Substitutions at the interface between a nanobody and an Actinomadura nuclear transport factor 2 family protein

The target is a nuclear transport factor 2 family protein from an unclassified Actinomadura, or possibly one domain of it: MTSPVLTDQNRLLVLEAVSRFGASDIAGFTELLGEDFVSHNPRVAHDPATQSGRQAFADFLSGPGSAHLRDATVAAKHVLADDALVAVHTHVATPQGDLATVDLFRLDAGKIVEHWDVVQPVPEQVLHPHGMF

The starting binder is a nanobody (VHH): QVQLVESGGGLVQAGGSLRLSCAASGRTVSRITTGWFRQAPGKERDIVAAILYGGGSTYYADSVKGRFTISRDNAKNTVYLQMNSLKPEDTAVYYCNALYTSDSSGRVVSSWGQGTQVTVSS

Predicted complex (target, then binder):
């Protein structure tokens, strides 16, 4: 099944990645990705015939498609992990509006190798007192 | 590659305090994720707290939130765990753990300290 230590270390590795992303340390973030990293984010352009998935994701994070994340504050709210996957529920606060995200990462041998995300805008009006976090 | 040496364990009465230290060498603590784990008799080793690379974000297990504080002193290359309001259920061997990228493989690997015993009596 799972090892509690491995699960906790996977959790910490992904929280480290989120911390580097929130600090705009793109080089440090991509250092944690495997070369053949695959992102399922539909906005990440990638032609596998011409570049690695890691480089494609680094290009996306440095490019115009991610500009709305410039100067964002990134706060992990909930983190779920097992021996292969980590899901992070995150509040991304930007001057242009806030996002609630869930990012799912697959770990292999101390590298992040696969990524999925779901992104929802935080509206100006939330219809209940519970908030989105 | 990273060496870790824990200190500060001991015997303390319930409600008391202890400060654990984890002195690191081989890498600066500001460039590694450092955590405290503990292992109680008959239990698996579980995370207690961690301080993350760079920004100093922290993580705490629910069982210690509000009672324990992790901190980093970059000048001394040391990570601390301040443990307040100690309970008998905090009795365990506490291990310092470093997560860092291996120079040879590029993968995240870990190093462990030797452990320090904390015993909380009623």

The site comprises a mostly helical stretch near the target's N terminus and a loop around target Gly110. The first offers nonpolar Leu12, Leu13 and Leu15 among polar Asp8, Gln9, Arg11 and Glu16. The nanobody meets it with framework residues and all three complementarity-determining regions (CDRs), while CDR3 also reaches the loop. Residues are numbered sequentially along each chain, not by an antibody scheme. All structures and binding effects described here come from computation rather than measurement.

Round 1 introduces S57E/D103S/V108A, giving a better predicted binder than the starting design. In CDR2, Ser57 only grazes target Ser19, whereas the longer Glu57 rests against it and forms a hydrogen bond. In CDR3, Ala108 preserves valine's contacts with target Leu13 and Gly110, and position 103 has no lasting contact before or after. Binder Leu52 and Leu99 also gain contacts with target Ser19 and Leu13, respectively. The substitutions cannot be credited separately, and all three are carried forward.

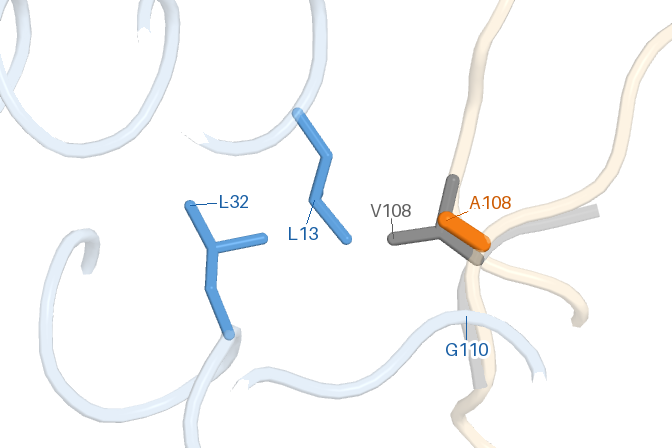
V108A is shown with the old side chain in gray, the new one in orange, and target Leu13, Leu32 and Gly110 in blue. In every panel, a dashed line is a polar contact in that particular model; only those that persist from model to model count as bonds in the text.

Round 2 tests L52N, and computed binding goes down sharply. Binder Leu52 lies against target Leu15 and Ser19, but asparagine keeps only the Ser19 contact. Other contacts rearrange, and binder Glu57 loses its hydrogen bond. A polar amide is probably a poor substitute for hydrocarbon beside the target's leucine.

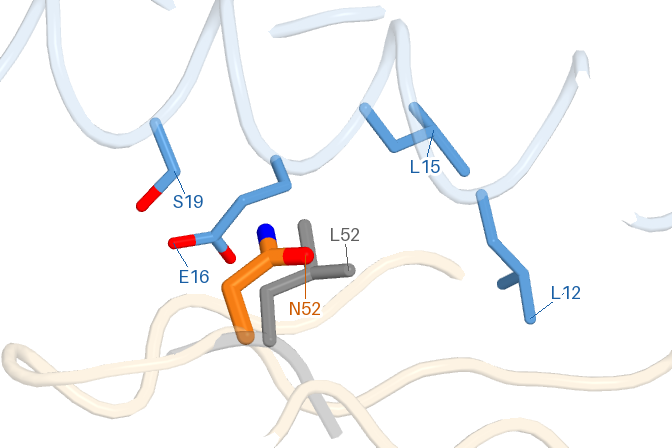
L52N is shown with target Leu12, Leu15, Glu16 and Ser19.

With G55L/N97K/R107S in round 3, the modelled interaction gets much weaker. The variant cannot be placed reliably on the target, so its contacts are unknown. In the best design so far, Arg107 lies along target Ala109 to Lys111 and hydrogen bonds to the backbone of target Asp108 and Ala109, which a short serine is unlikely to reproduce. Added bulk at binder Gly55, whose backbone bonds to target Ser19, or a new charge near target Gln9 could also contribute.

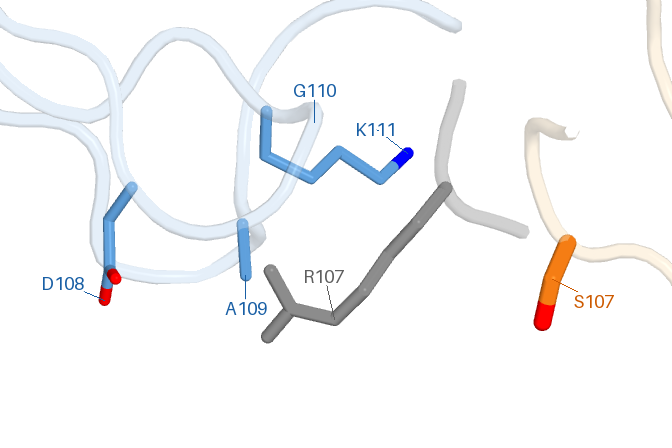
R107S is overlaid on the earlier design's pose beside target Asp108, Ala109, Gly110 and Lys111.

The round 4 variant, G106M/A108V/S110N, is predicted to bind far more weakly. Binder Met106 adds a contact with target Glu31, but Val108 lacks the backbone hydrogen bond to target Gly110, and Asn110 loses serine's bond to target Gln9. Binder Arg107 also lets go of target Asp108. Since valine makes the backbone bond in the starting design, the loss may reflect a combined disturbance of CDR3.

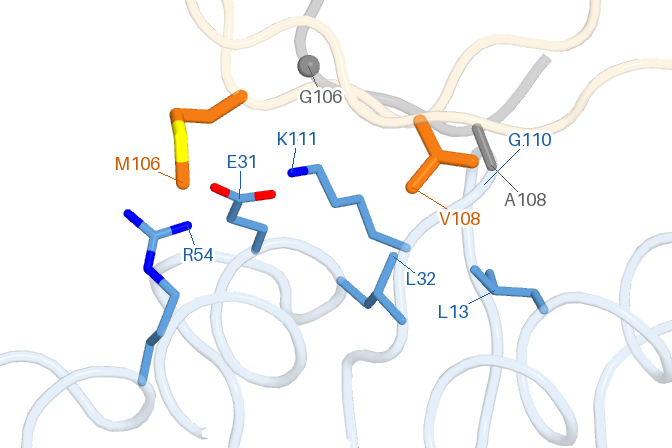
A108V and G106M appear with target residues including Leu13, Glu31, Gly110 and Lys111.

In round 5, Y53R is predicted to stabilize the complex. Like tyrosine, this CDR2 arginine contacts target Glu16 and Arg20 and bonds to Glu16 through its backbone. It adds salt bridges to target Glu16 and Asp25, which plausibly outweigh repulsion from target Arg20 and some lost packing elsewhere. The substitution is kept.

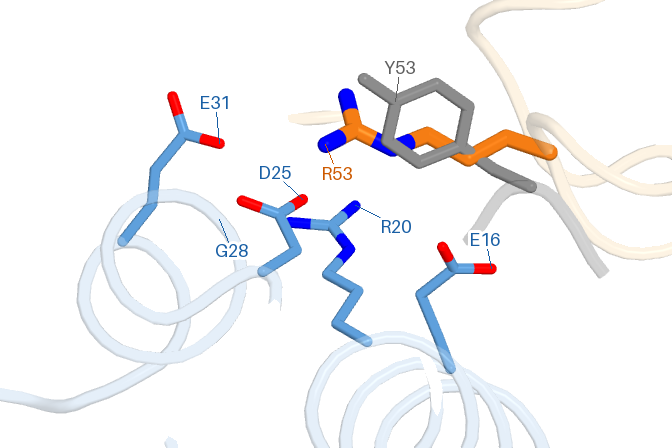
Y53R is shown among target Glu16, Arg20, Asp25, Gly28 and Glu31.

Round 6 applies L52I/R53G, and computed binding goes up. Binder Ile52 retains the contact with target Leu15 and extends to Glu16. Gly53 gives up arginine's salt bridges, but keeps the backbone bond and removes the positive charge beside target Arg20. Binder Thr33 and Leu99 gain contacts with target Leu12 and Leu13, respectively. Closer seating on the helix may compensate for the lost charge pairs, although neither substitution is tested alone. Both enter the best design so far.

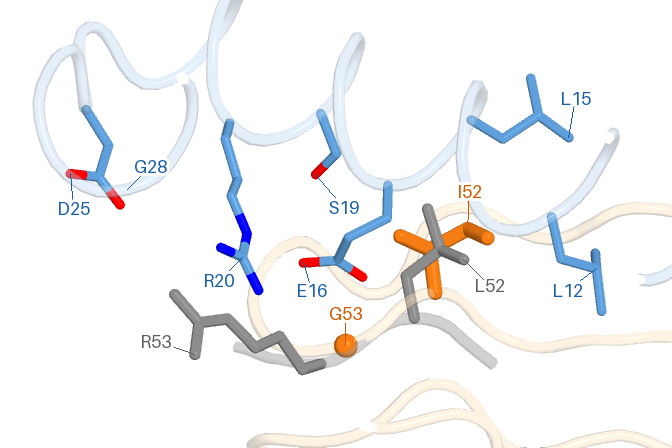
R53G and L52I appear with target residues including Leu15, Glu16, Arg20 and Asp25.

Round 7 combines A50H/L99S/G106R and yields a much poorer predicted binder, with no dependable model of the complex. Beforehand, binder Ala50 and Leu99 both touch target Leu12, Leu99 also touches target Leu13, and the Gly106 backbone bonds to target Lys111. Polar replacements may spoil the cover over these leucines, though the new arginine could share responsibility.

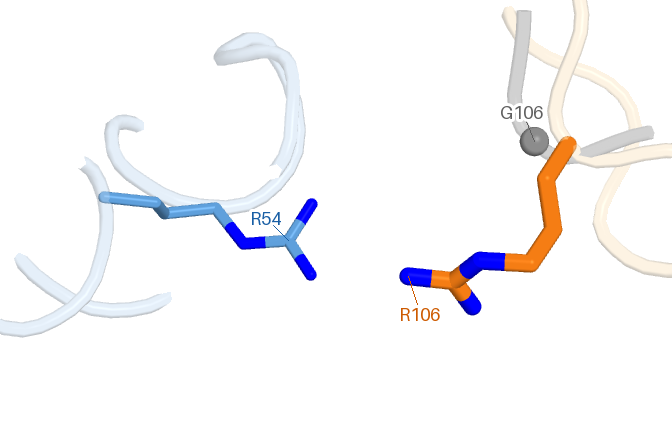
G106R is overlaid on the earlier design's pose, with target Arg54 drawn.

In round 8, I52N makes the modelled interaction much weaker. Binder Ile52 fits against target Leu15 and Glu16, whereas asparagine makes only glancing contact with them and with Ser19. Together with round 2, this single substitution suggests that the position needs nonpolar packing.

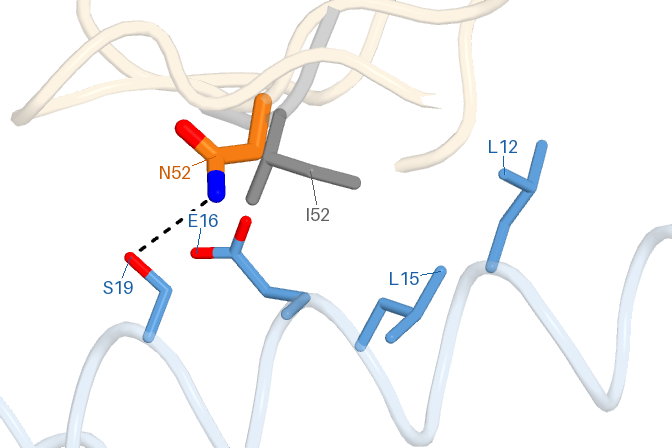
I52N is shown with target Leu12, Leu15, Glu16 and Ser19.

Round 9 makes E57Q/A108L, which is predicted to destabilize the complex greatly. Binder Gln57 still hydrogen bonds to target Ser19 but no longer nestles against it. Binder Leu108 keeps the contact with target Leu13 and the backbone bond to target Gly110, while losing its packing against that glycine. Leucine may be too bulky here, but these modest changes do not fully explain so large an effect.

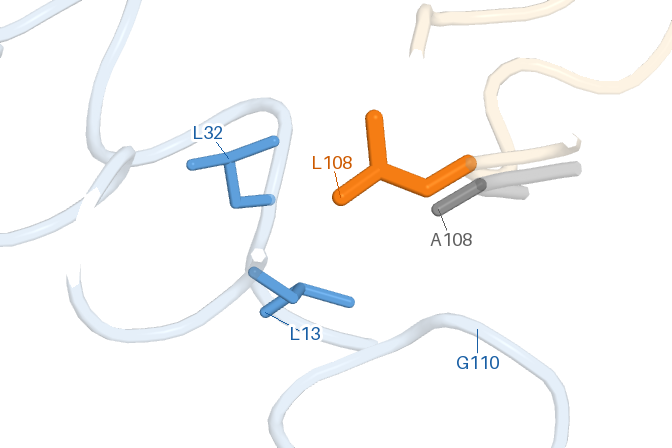
A108L is shown beside target Leu13, Leu32 and Gly110.

G53A, in round 10, leaves computed binding about the same. Binder Ala53 only brushes target Glu16 and Ser19, without glycine's backbone bond, and binder Glu57 loses its packing against Ser19. These losses appear tolerable, but the best design so far retains glycine.

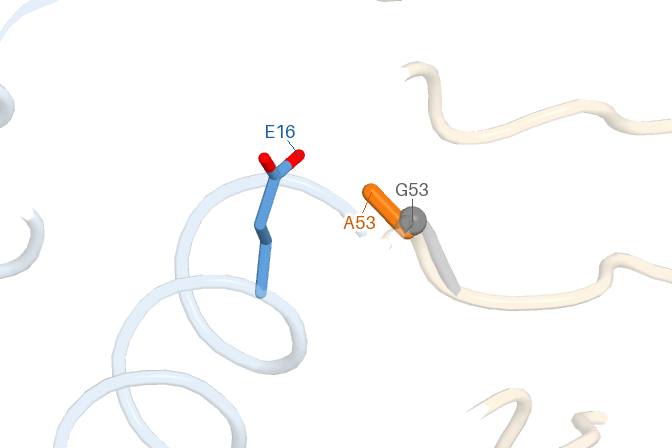
G53A is shown beside target Glu16.

Round 11 tests G53D/G55Q/N97Y, and the modelled interaction is essentially unchanged. Binder Asp53 forms a salt bridge with target Arg20 but sits near the like charge of Glu16. Binder Gln55 hydrogen bonds to target Ser19 and reaches Gly22 and Ala23, while binder Tyr97 meets target Leu12. Elsewhere, binder Arg45 loses contact with target Val5, and binder Tyr59 loses its bond to target Arg11. Gains and losses may cancel, and the set is not kept.

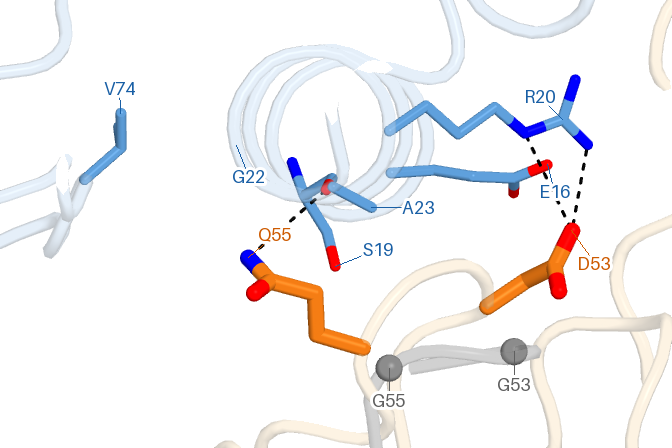
G55Q and G53D appear with target residues including Glu16, Ser19, Arg20, Gly22 and Ala23.

With Y59R in round 12, the nanobody is predicted to bind more weakly. Tyr59 in CDR2 lies against target Arg11 and Leu15 and hydrogen bonds to Arg11. Its replacement keeps Leu15 but leaves Arg11, bonding instead to the backbone of target Ala76, perhaps because the positive charges repel. Binder Ile52 and Glu57 also lose contact with target Glu16 and Ser19, respectively.

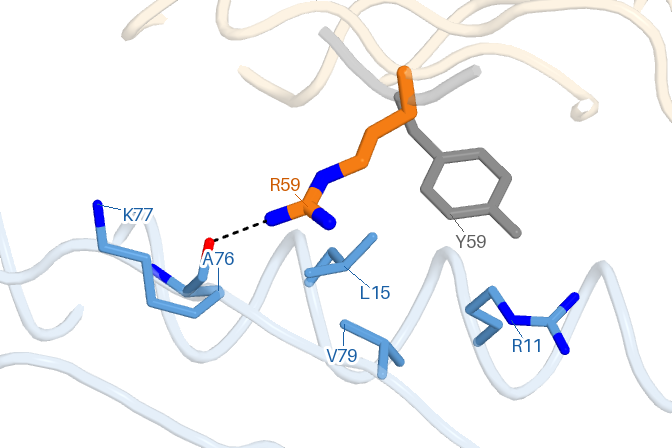
Y59R is shown with target Arg11, Leu15, Ala76, Lys77 and Val79.

The round 13 variant, N97L/L99Y, is predicted to bind about as tightly as the best design so far. Binder position 97 trades a marginal contact with target Gln9 for one with Leu12. Binder Tyr99 still covers target Leu12 and Leu13, and adds packing and a hydrogen bond to the backbone at target Gln9. An aromatic ring seems acceptable on this patch, but the pair is not carried forward.

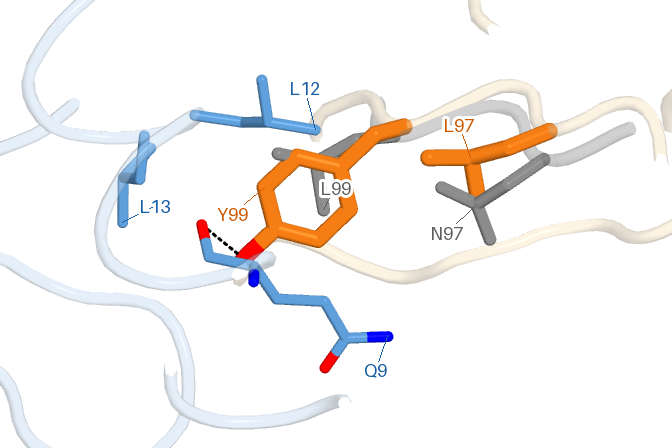
L99Y and N97L are shown with target Gln9, Leu12 and Leu13.

Round 14 introduces Y59D, and computed binding goes down. Binder Asp59 forms a salt bridge with target Arg11 and still touches Leu15, but lacks tyrosine's packing along Arg11. As both charges fare worse here, the broad ring and its hydroxyl probably matter more than charge pairing.

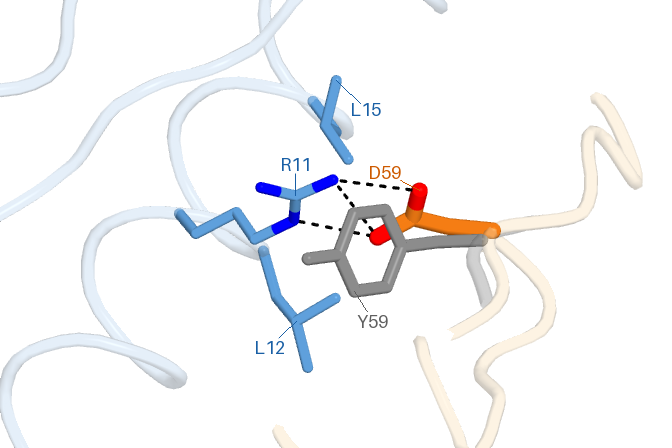
Y59D is shown with target Arg11, Leu12 and Leu15.

In round 15, I52V/Y59L/S110I gives a far poorer predicted binder whose placement on the target is uncertain. Valine shortens the side chain facing target Leu15 and Glu16, and the other substitutions remove the hydroxyls available to target Arg11 and Gln9. Any of these changes could contribute.

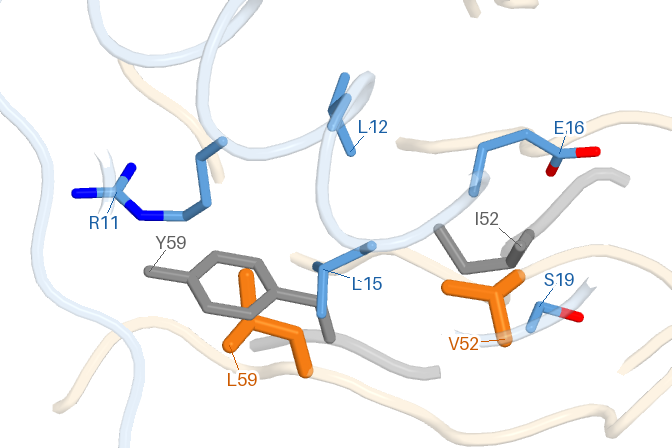
I52V and Y59L appear with target Arg11, Leu12, Leu15, Glu16 and Ser19.

The best design overall comes from round 6. It carries L52I/Y53G/S57E/D103S/V108A relative to the start and is predicted to bind far more tightly, with a confidently modelled interface.

Its sequence is: QVQLVESGGGLVQAGGSLRLSCAASGRTVSRITTGWFRQAPGKERDIVAAIIGGGGETYYADSVKGRFTISRDNAKNTVYLQMNSLKPEDTAVYYCNALYTSSSSGRAVSSWGQGTQVTVSS

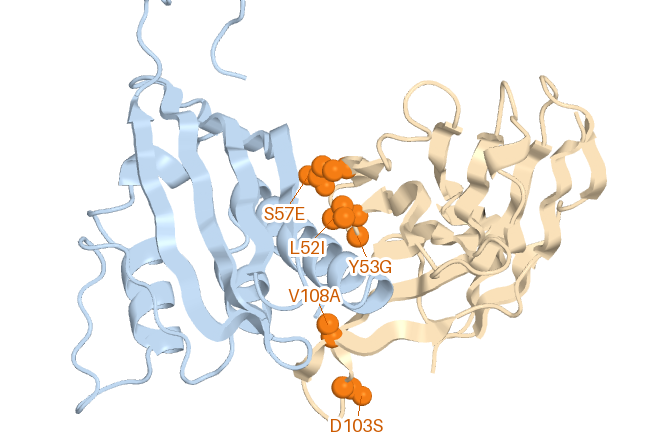
The final complex is shown with the target in pale blue, the binder in pale orange and side chains that differ from the start as orange spheres.

Against this target, the predictions favor nonpolar cover for the helix leucines, bordered by hydrogen bonds. The clearest evidence supports isoleucine or leucine at binder position 52, against target Leu15, and tyrosine at 59, against target Arg11 and Leu15. Asparagine at 52 and arginine or aspartate at 59 are best avoided. Binder position 53 is more permissive: arginine improves on tyrosine, yet glycine or alanine serves beside Ile52, so salt bridges there are optional.

Evidence from combined substitutions is less certain. It favors binder Glu57 at target Ser19, and a small Ala50 with a large, mostly nonpolar residue at 99 over the target's Leu12 and Leu13 patch. It also favors binder Gly106, Arg107 and a small Ala108 along the target loop, with binder Ser110 bonding to target Gln9. Binder Thr33 and the framework contacts with target Pro4, Val5, Asp8 and Leu12 complete the interface but are untested. Combinations that put polar groups at binder positions 50 and 99, or that disturb the hydrogen-bonding stretch from 106 to 110, are disfavored in the predictions.